Substitutions in an antibody Fv against a fungal DUF1748-domain-containing protein

The helical site on this fungal DUF1748-domain-containing protein mixes aromatic and aliphatic side chains with charged ones. A binder must therefore cover nonpolar surface while accommodating groups that are costly to remove from water. All structures here are models, and each gain, loss or retention of binding is computed rather than measured.

Target sequence: MLGKVAHIGFDVILLSGFLAGVKRSTGITPNLESIENKDVKYYSQKYLDLGERAFDWSVAYLGSSEYFTRK

Starting Fv: VH: QITLKESGPTLVKPTQTLTLTCTVSGFPLAPYAFHWIRQPPGKALEWLGVIEILGSTNYNAAFMSRLTITKDNSKNQVVLTMNNMDPVDTATYYCARELLFLGYAGYWGQGTLVTVSS VL: DIQMTQSPSSLSASVGDRVTITCKASQDIYYDLAWYQQKPGKAPKLLIYDATTRFTGVPDRFSGSGYGTDFTFTISSLQPEDIATYFCQQVFSDQPTFGQGTKLEIK

The predicted pose of the binder on its target:
Amino acid sequence: MLGKVAHIGFDVILLSGFLAGVKRSTGITPNLESIENKDVKYYSQKYLDLGERAFDWSVAYLGSSEYFTRK
Amino acid sequence: QITLKESGPTLVKPTQTLTLTCTVSGFPLAPYAFHWIRQPPGKALEWLGVIEILGSTNYNAAFMSRLTITKDNSKNQVVLTMNNMDPVDTATYYCARELLFLGYAGYWGQGTLVTVSS
Amino acid sequence: DIQMTQSPSSLSASVGDRVTITCKASQDIYYDLAWYQQKPGKAPKLLIYDATTRFTGVPDRFSGSGYGTDFTFTISSLQPEDIATYFCQQVFSDQPTFGQGTKLEIK
């Protein structure tokens, strides 16, 4: 039960980070400008921002690790 | 123990360039964003800019032509450079670590007063 | 830029009083607001973020409320150590702005 909630939470964060990676490698990102409802647009942007921040944190953390290299 | 400390000159002449160094200890610099914020004597706080985790920056539009923020992870330092100082730039300058990814200044240095006068 | 207007500019209150400070944003900032305390001669400290969430170590007497444009900061029972200037800040935009501050004195 508790593990399911934590797993879903992790998956939501992982998806946002994946979308950040897709944007950086392809330029493709969800079209928030087409969203009419400003509240939906606001929370969608917050979700994408979470992914960008998680992505950057991961790069900074892994980039300082001896177990990873830059190619 | 999260510690930030600003250091640099306390007196600068008009037109000179100010360089302030924020030295951190008790945590690694790399995974965090940092803000510079100033406060003229007796006045409100004024946000100057942020350096993000990977080194991208965003500056206050009123100062962006004069500001540079850099981050040296190996030295645990965040550096503010501000060109063409004027007496109106007299203020206490603070560095701050962002709270998680939320944009708020969660942990502040003690600040350093910089006076700009002839 | 989003303007943050605090009220009042200053106030005096007695120990034990309920103190209320307001902050008004010039546009909808949802809940992207913080409250800071700055004691004389010291750096600011974060008290409240996301409009209502107390930061670590902040006493329960400090609280925040509001959403959209109108925000309230409350000290439920004023203590002598609460002498400070209090600032709100929006972080909704990529140009964060602070309110002018509210100076709180003890009678």
């Amino acid at each position: 039960m508790l593990g399911k909630v934590a797993h879903i939470g992790f998956d939501v964060i992982l998806l946002s980070g994946f979308l950040a990676g897709v944007k950086r490698s392809t330029g493709i990102t969800p079209n928030l400008e087409s969203i009419e409802n400003k509240d939906v647009k606001y929370y969608s942007q917050k979700y994408l921002d979470l992914g960008e921040r998680a992505f950057d944190w991961s790069v900074a953390y892994l980039g300082s690790s001896e177990y990873f290299t830059r190619k | 123990q999260i510690t930030l400390k600003e250091s640099g000159p306390t007196l600068v002449k008009p037109t000179q360039t100010l360089t302030l160094t924020c030295t951190v200890s008790g945590f690694p610099l790399a995974p965090y964003a940092f803000h510079w914020i100033r406060q003229p004597p007796g006045k409100a706080l004024e946000w100057l800019g942020v350096i993000e985790i990977l080194g991208s920056t965003n500056y206050n539009a009123a100062f962006m032509s004069r500001l540079t923020i850099t981050k040296d992870n190996s030295k645990n330092q965040v550096v503010l450079t501000m060109n063409n100082m004027d007496p109106v730039d007299t203020a206490t300058y603070y560095c701050a670590r962002e709270l998680l990814f939320l944009g708020y200044a969660g942990y502040w240095g003690q600040g350093t007063l910089v006076t700009v006068s002839s | 830029d989003i303007q943050m207007t605090q009220s009042p500019s200053s106030l005096s209150a007695s120990v034990g009083d309920r103190v209320t400070i307001t902050c008004k944003a010039s546009q909808d900032i949802y809940y992207d607001l913080a409250w800071y305390q700055q004691k004389p001669g010291k750096a600011p400290k974060l008290l409240i973020y996301d409009a209502t969430t107390r930061f670590t170590g902040v006493p329960d007497r400090f609280s925040g409320s509001g959403y959209g444009t109108d925000f309230t900061f409350t000290i439920s029972s004023l203590q002598p150590e609460d002498i400070a200037t209090y600032f709100c800040q929006q972080v909704f935009s990529d140009q964060p702005t602070f309110g002018q501050g509210t100076k709180l004195e003890i009678k």

Numbering is sequential along each chain. Binder residues carry the prefix VH or VL, and unprefixed residues belong to the target. In the starting model, VH covers R53, D56, W57, V59 and A60, while VL meets K38, D39, Y42, Y43 and K46. Each mutant is built on and compared with the reference, the best design so far, and its mutations are carried forward only if it becomes the new reference.

(1) With VL Y30V and VL D32L together, predicted affinity falls. In the reference, VL Y30 hydrogen-bonds to D39 and the K38 backbone, while VL D32 hydrogen-bonds to Y42 and forms a salt bridge with K46. Aliphatic side chains can make none of these bonds, but the mutant cannot be placed reliably on the target, and the two effects are not separated.

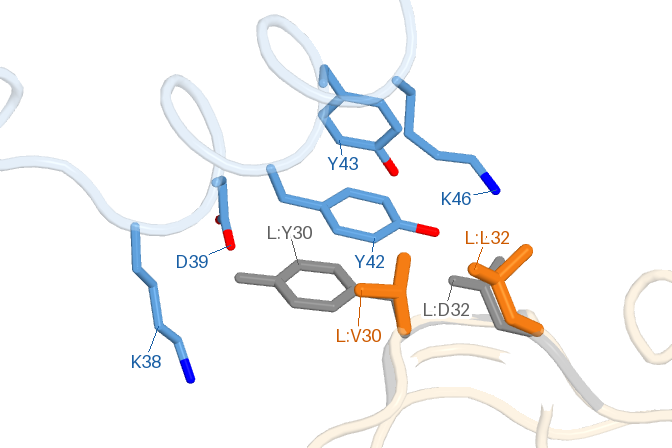
VL Y30V and VL D32L are overlaid on the reference pose near K38, D39, Y42, Y43 and K46, with old side chains gray, new ones orange and target residues blue. Throughout, dashed lines are the polar contacts of just the one model drawn; the text counts only contacts that most of the models share.

(2) VH P31F is predicted to be beneficial, and this mutant becomes the reference. Proline touches only W57, whereas phenylalanine lies against W57, A60 and Y61 and hydrogen-bonds to W57 through its backbone. The larger ring probably covers this nonpolar patch more fully. Elsewhere, VL Y30 gains packing against K38, and framework residue VL Y67 gains a hydrogen bond to D39.

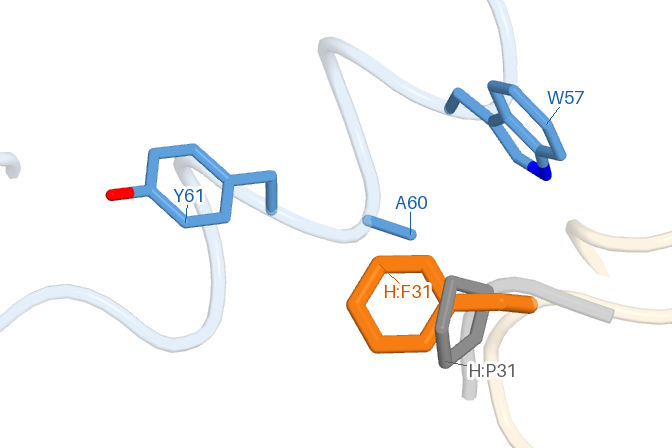
VH P31F is shown with W57, A60 and Y61.

(3) VH F101W leaves predicted affinity about the same and is not retained. Either ring at this CDR-H3 position rests against R53 and W57, so the larger indole appears to add nothing useful.

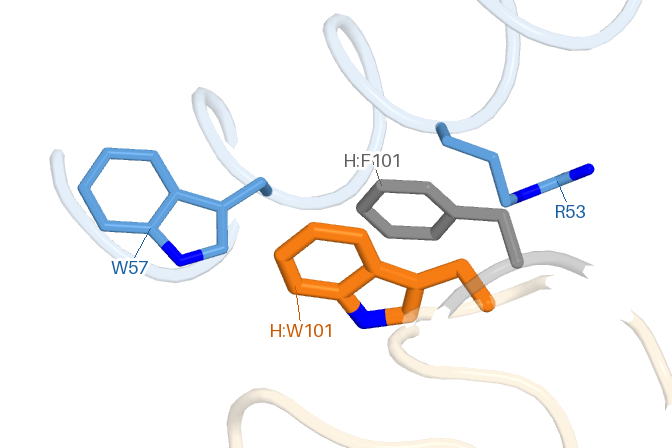
VH F101W is shown with R53 and W57.

(4) The mutant carrying VH L54R and VL D28N underperforms in silico. The CDR-H2 leucine contacts D56, V59 and A60; arginine gives these up and pairs with E52, but also approaches the like charge of R24. Asparagine loses the salt bridge from VL D28 to K38, and neighboring VL contacts rearrange. Either mutation could account for the decline.

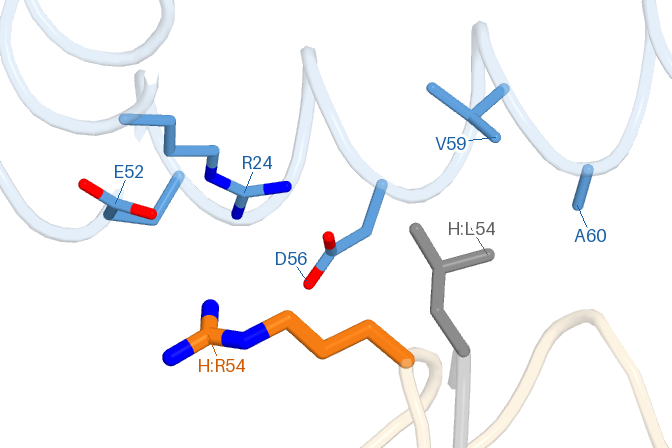
VH L54R is shown with R24, E52, D56, V59 and A60.

(5) When VH F101M is combined with VL D32F, predicted affinity falls steeply. No dependable model of the complex emerges, so only the old contacts offer clues. One mutation removes the ring against R53 and W57, and the other removes the carboxylate that engages Y42 and K46.

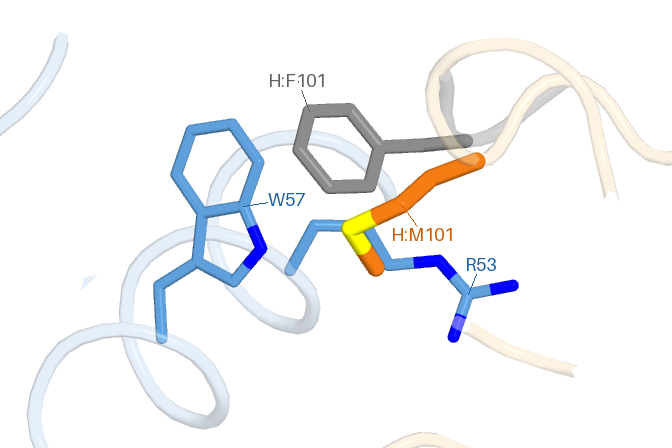
VH F101M is overlaid on the reference pose beside R53 and W57.

(6) VH G103P outperforms the reference in silico and is carried forward. Glycine makes no lasting target contact, while proline sits against R53. Proline also restricts the backbone, which might lower the cost of ordering CDR-H3.

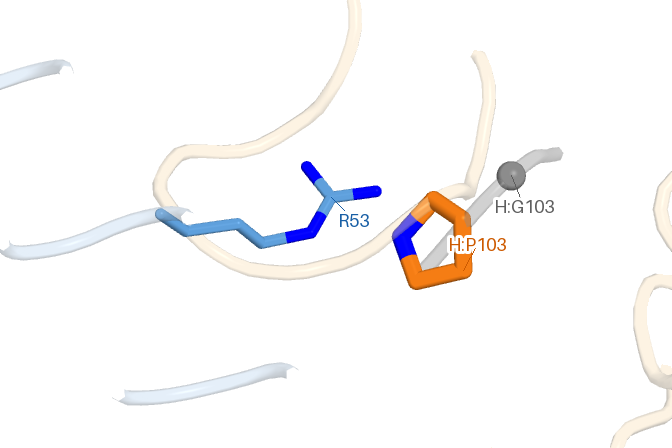
VH G103P is shown with R53.

(7) VH L54M is predicted to be deleterious. Methionine keeps contact with D56 and V59 but loses A60, suggesting that branched leucine fits this surface better than a flexible, unbranched chain.

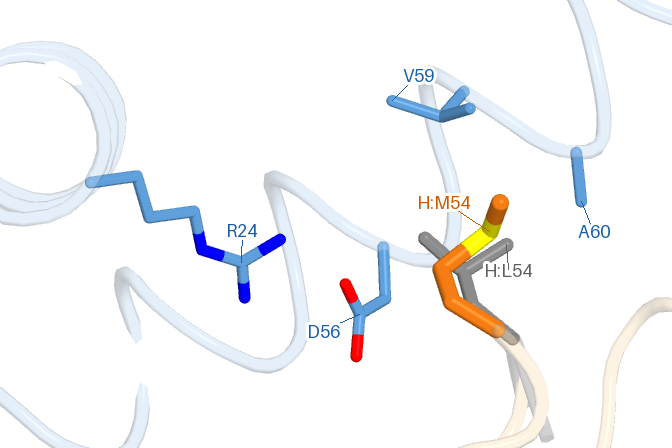
VH L54M is shown with R24, D56, V59 and A60.

(8) VL D32T lowers predicted affinity. Threonine only grazes Y42 and K46, losing the hydrogen bond and salt bridge of the aspartate. New contacts from nearby VL tyrosines to D39 and Y43 apparently do not compensate.

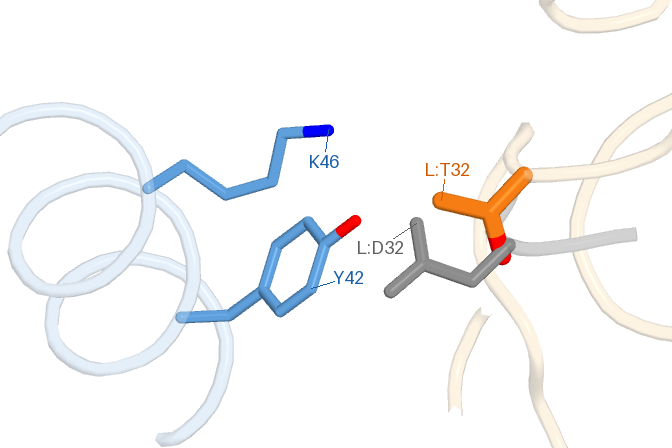
VL D32T is shown with Y42 and K46.

(9) VL Y31A is predicted to be neutral, and the reference stands. In that reference the tyrosine only brushes Y42 and Y43, so little seems to be lost when alanine withdraws from the target.

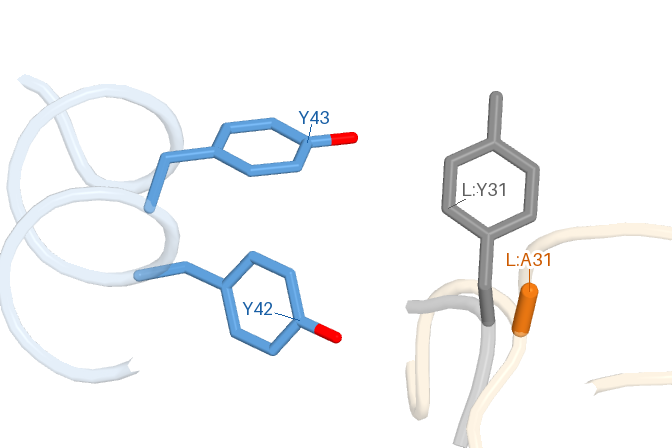
VL Y31A is shown with Y42 and Y43.

(10) With VH A30K and VL Y31I, predicted affinity rises, and both mutations enter the reference. Where alanine scarcely reaches A60, lysine lies along S64 and hydrogen-bonds to it. Isoleucine replaces the glancing contacts of tyrosine with packing against Y42. Both are plausible contributors, but neither is tested alone.

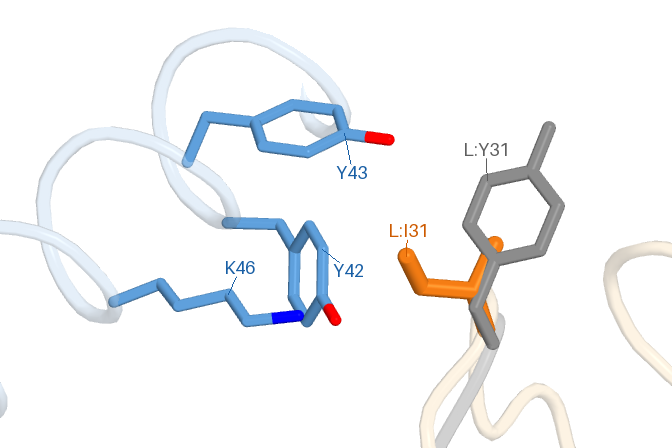
VL Y31I is shown with Y42, Y43 and K46.

(11) The combination of VH K30R and VL F92Y roughly matches the reference in silico and is set aside. Arginine still touches S64, though without the hydrogen bond, and tyrosine contacts Y42 as phenylalanine does. Both changes may be tolerated, or their effects may cancel.

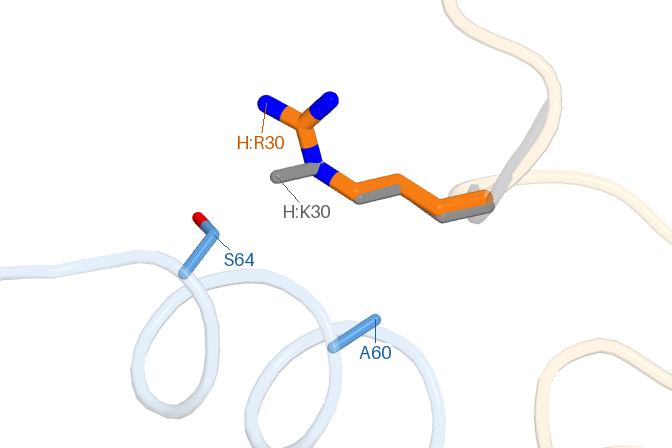
VH K30R is shown with A60 and S64.

(12) After VL D50T, predicted affinity holds steady, so the reference keeps its aspartate. The mutation removes a CDR-L2 salt bridge to K46; meanwhile the VH F101 backbone gains a hydrogen bond to R53, and VH I53 loses contact with W57. The bridge may be dispensable because VL D32 also pairs with K46.

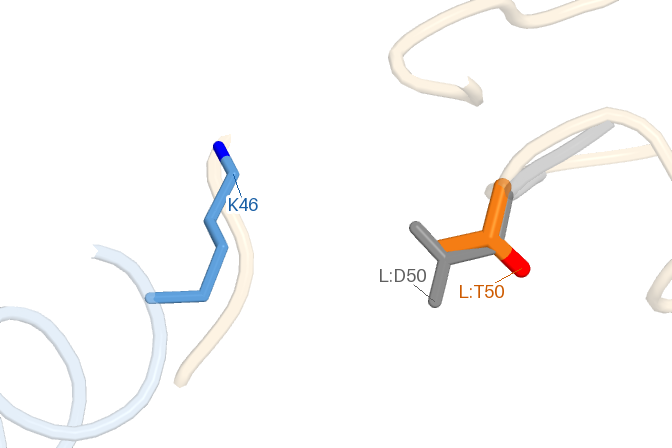
VL D50T is shown with K46.

(13) VL Y30L is predicted to be strongly deleterious. Tyrosine spans K38 and Y42, whereas leucine reaches only Y42. A flat ring may suit the space between the lysine chain and the target tyrosine, although the lost contact hardly explains so large an effect.

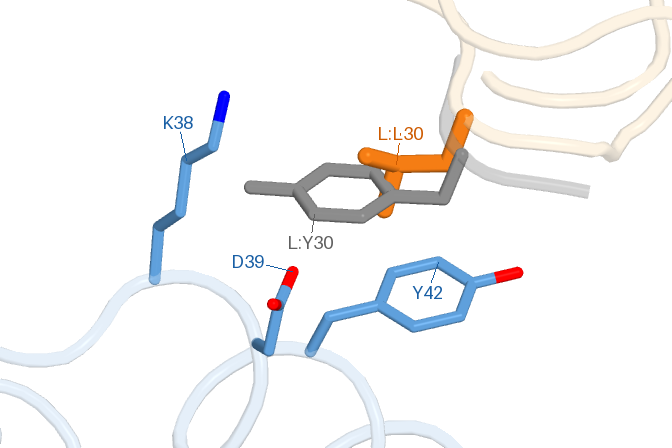
VL Y30L is shown with K38, D39 and Y42.

(14) VL T53I has little effect on predicted affinity and is not kept. Neither side chain makes a persistent target contact, consistent with a position outside the interface.

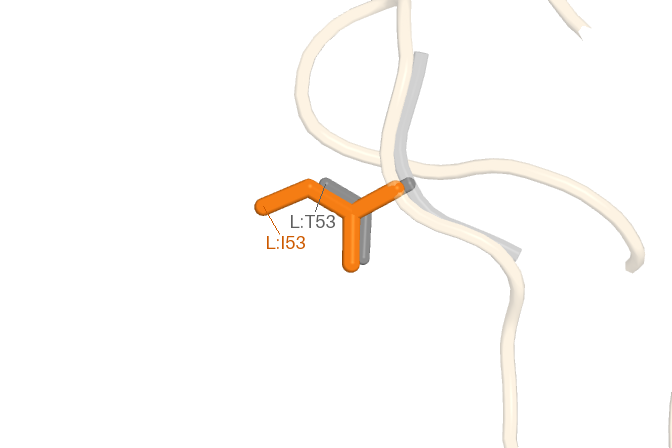
VL T53I is shown, with no target residue near enough to draw.

(15) VL D32L on its own underperforms by a wide margin in silico. Leucine still lies against Y42 and K46 but forms no hydrogen bond or salt bridge, probably shielding their polar groups from water without satisfying them. K38 also loses its contacts with VL D28 and VL Y30, and D39 its bond to VL Y67. This mutation could explain the decline of mutant 1, although the references differ.

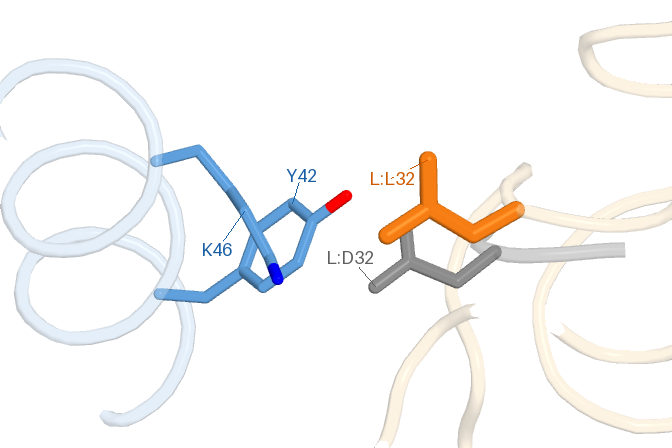
VL D32L is shown with Y42 and K46.

(16) VH P103I is predicted to be neutral, and proline stays. In this comparison both residues merely skim R53. The benefit in mutant 6 may therefore come from replacing flexible glycine, more than from the proline ring or firm packing.

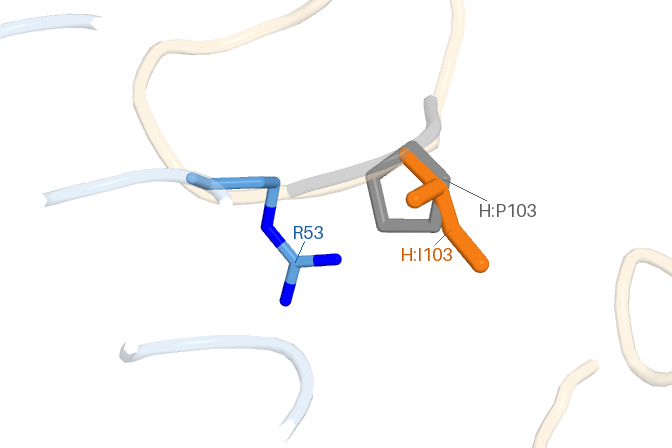
VH P103I is shown with R53.

The best design overall is mutant 10, which carries VH A30K, VH P31F, VH G103P and VL Y31I. It far outperforms the starting Fv in silico, and its interface is modelled with moderate confidence.

Final Fv: VH: QITLKESGPTLVKPTQTLTLTCTVSGFPLKFYAFHWIRQPPGKALEWLGVIEILGSTNYNAAFMSRLTITKDNSKNQVVLTMNNMDPVDTATYYCARELLFLPYAGYWGQGTLVTVSS VL: DIQMTQSPSSLSASVGDRVTITCKASQDIYIDLAWYQQKPGKAPKLLIYDATTRFTGVPDRFSGSGYGTDFTFTISSLQPEDIATYFCQQVFSDQPTFGQGTKLEIK

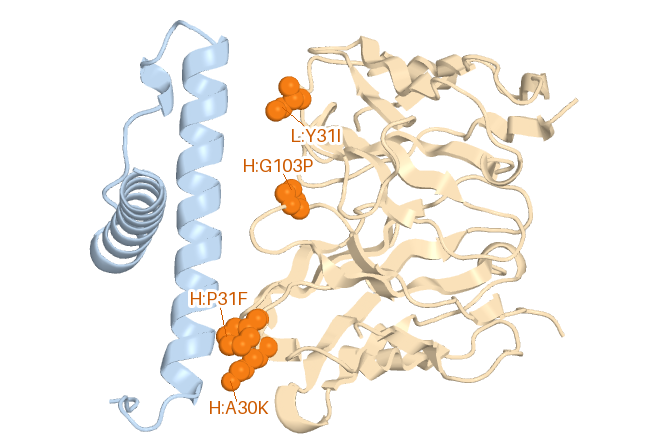
The whole final complex is shown with the target pale blue, the binder pale orange and side chains that differ from the start as orange spheres.

Along the stretch from K38 to K46, the predictions favor aromatic and acidic residues in CDR-L1. The clearest preferences are tyrosine at VL 30, against K38 and Y42, and aspartate at VL 32, bonded to Y42 and K46. VL D28, VL I31, VL Y67 and VL F92 supply the surrounding contacts, though their individual worth is unresolved.

Around W57, the predictions favor well-fitted nonpolar side chains: phenylalanine at VH 31, leucine at VH 54 beside VH I53, and a ring at VH 101, where phenylalanine and tryptophan serve alike. Proline or isoleucine suits VH 103. At the polar margins of the model, VH E98 pairs with R53 and VH K30 bonds to S64. VL 50 and VL 53 tolerate the changes tried. The predictions argue against replacing VL Y30 with an aliphatic residue, removing the carboxylate of VL D32, or exchanging VH L54 for a longer, more flexible side chain.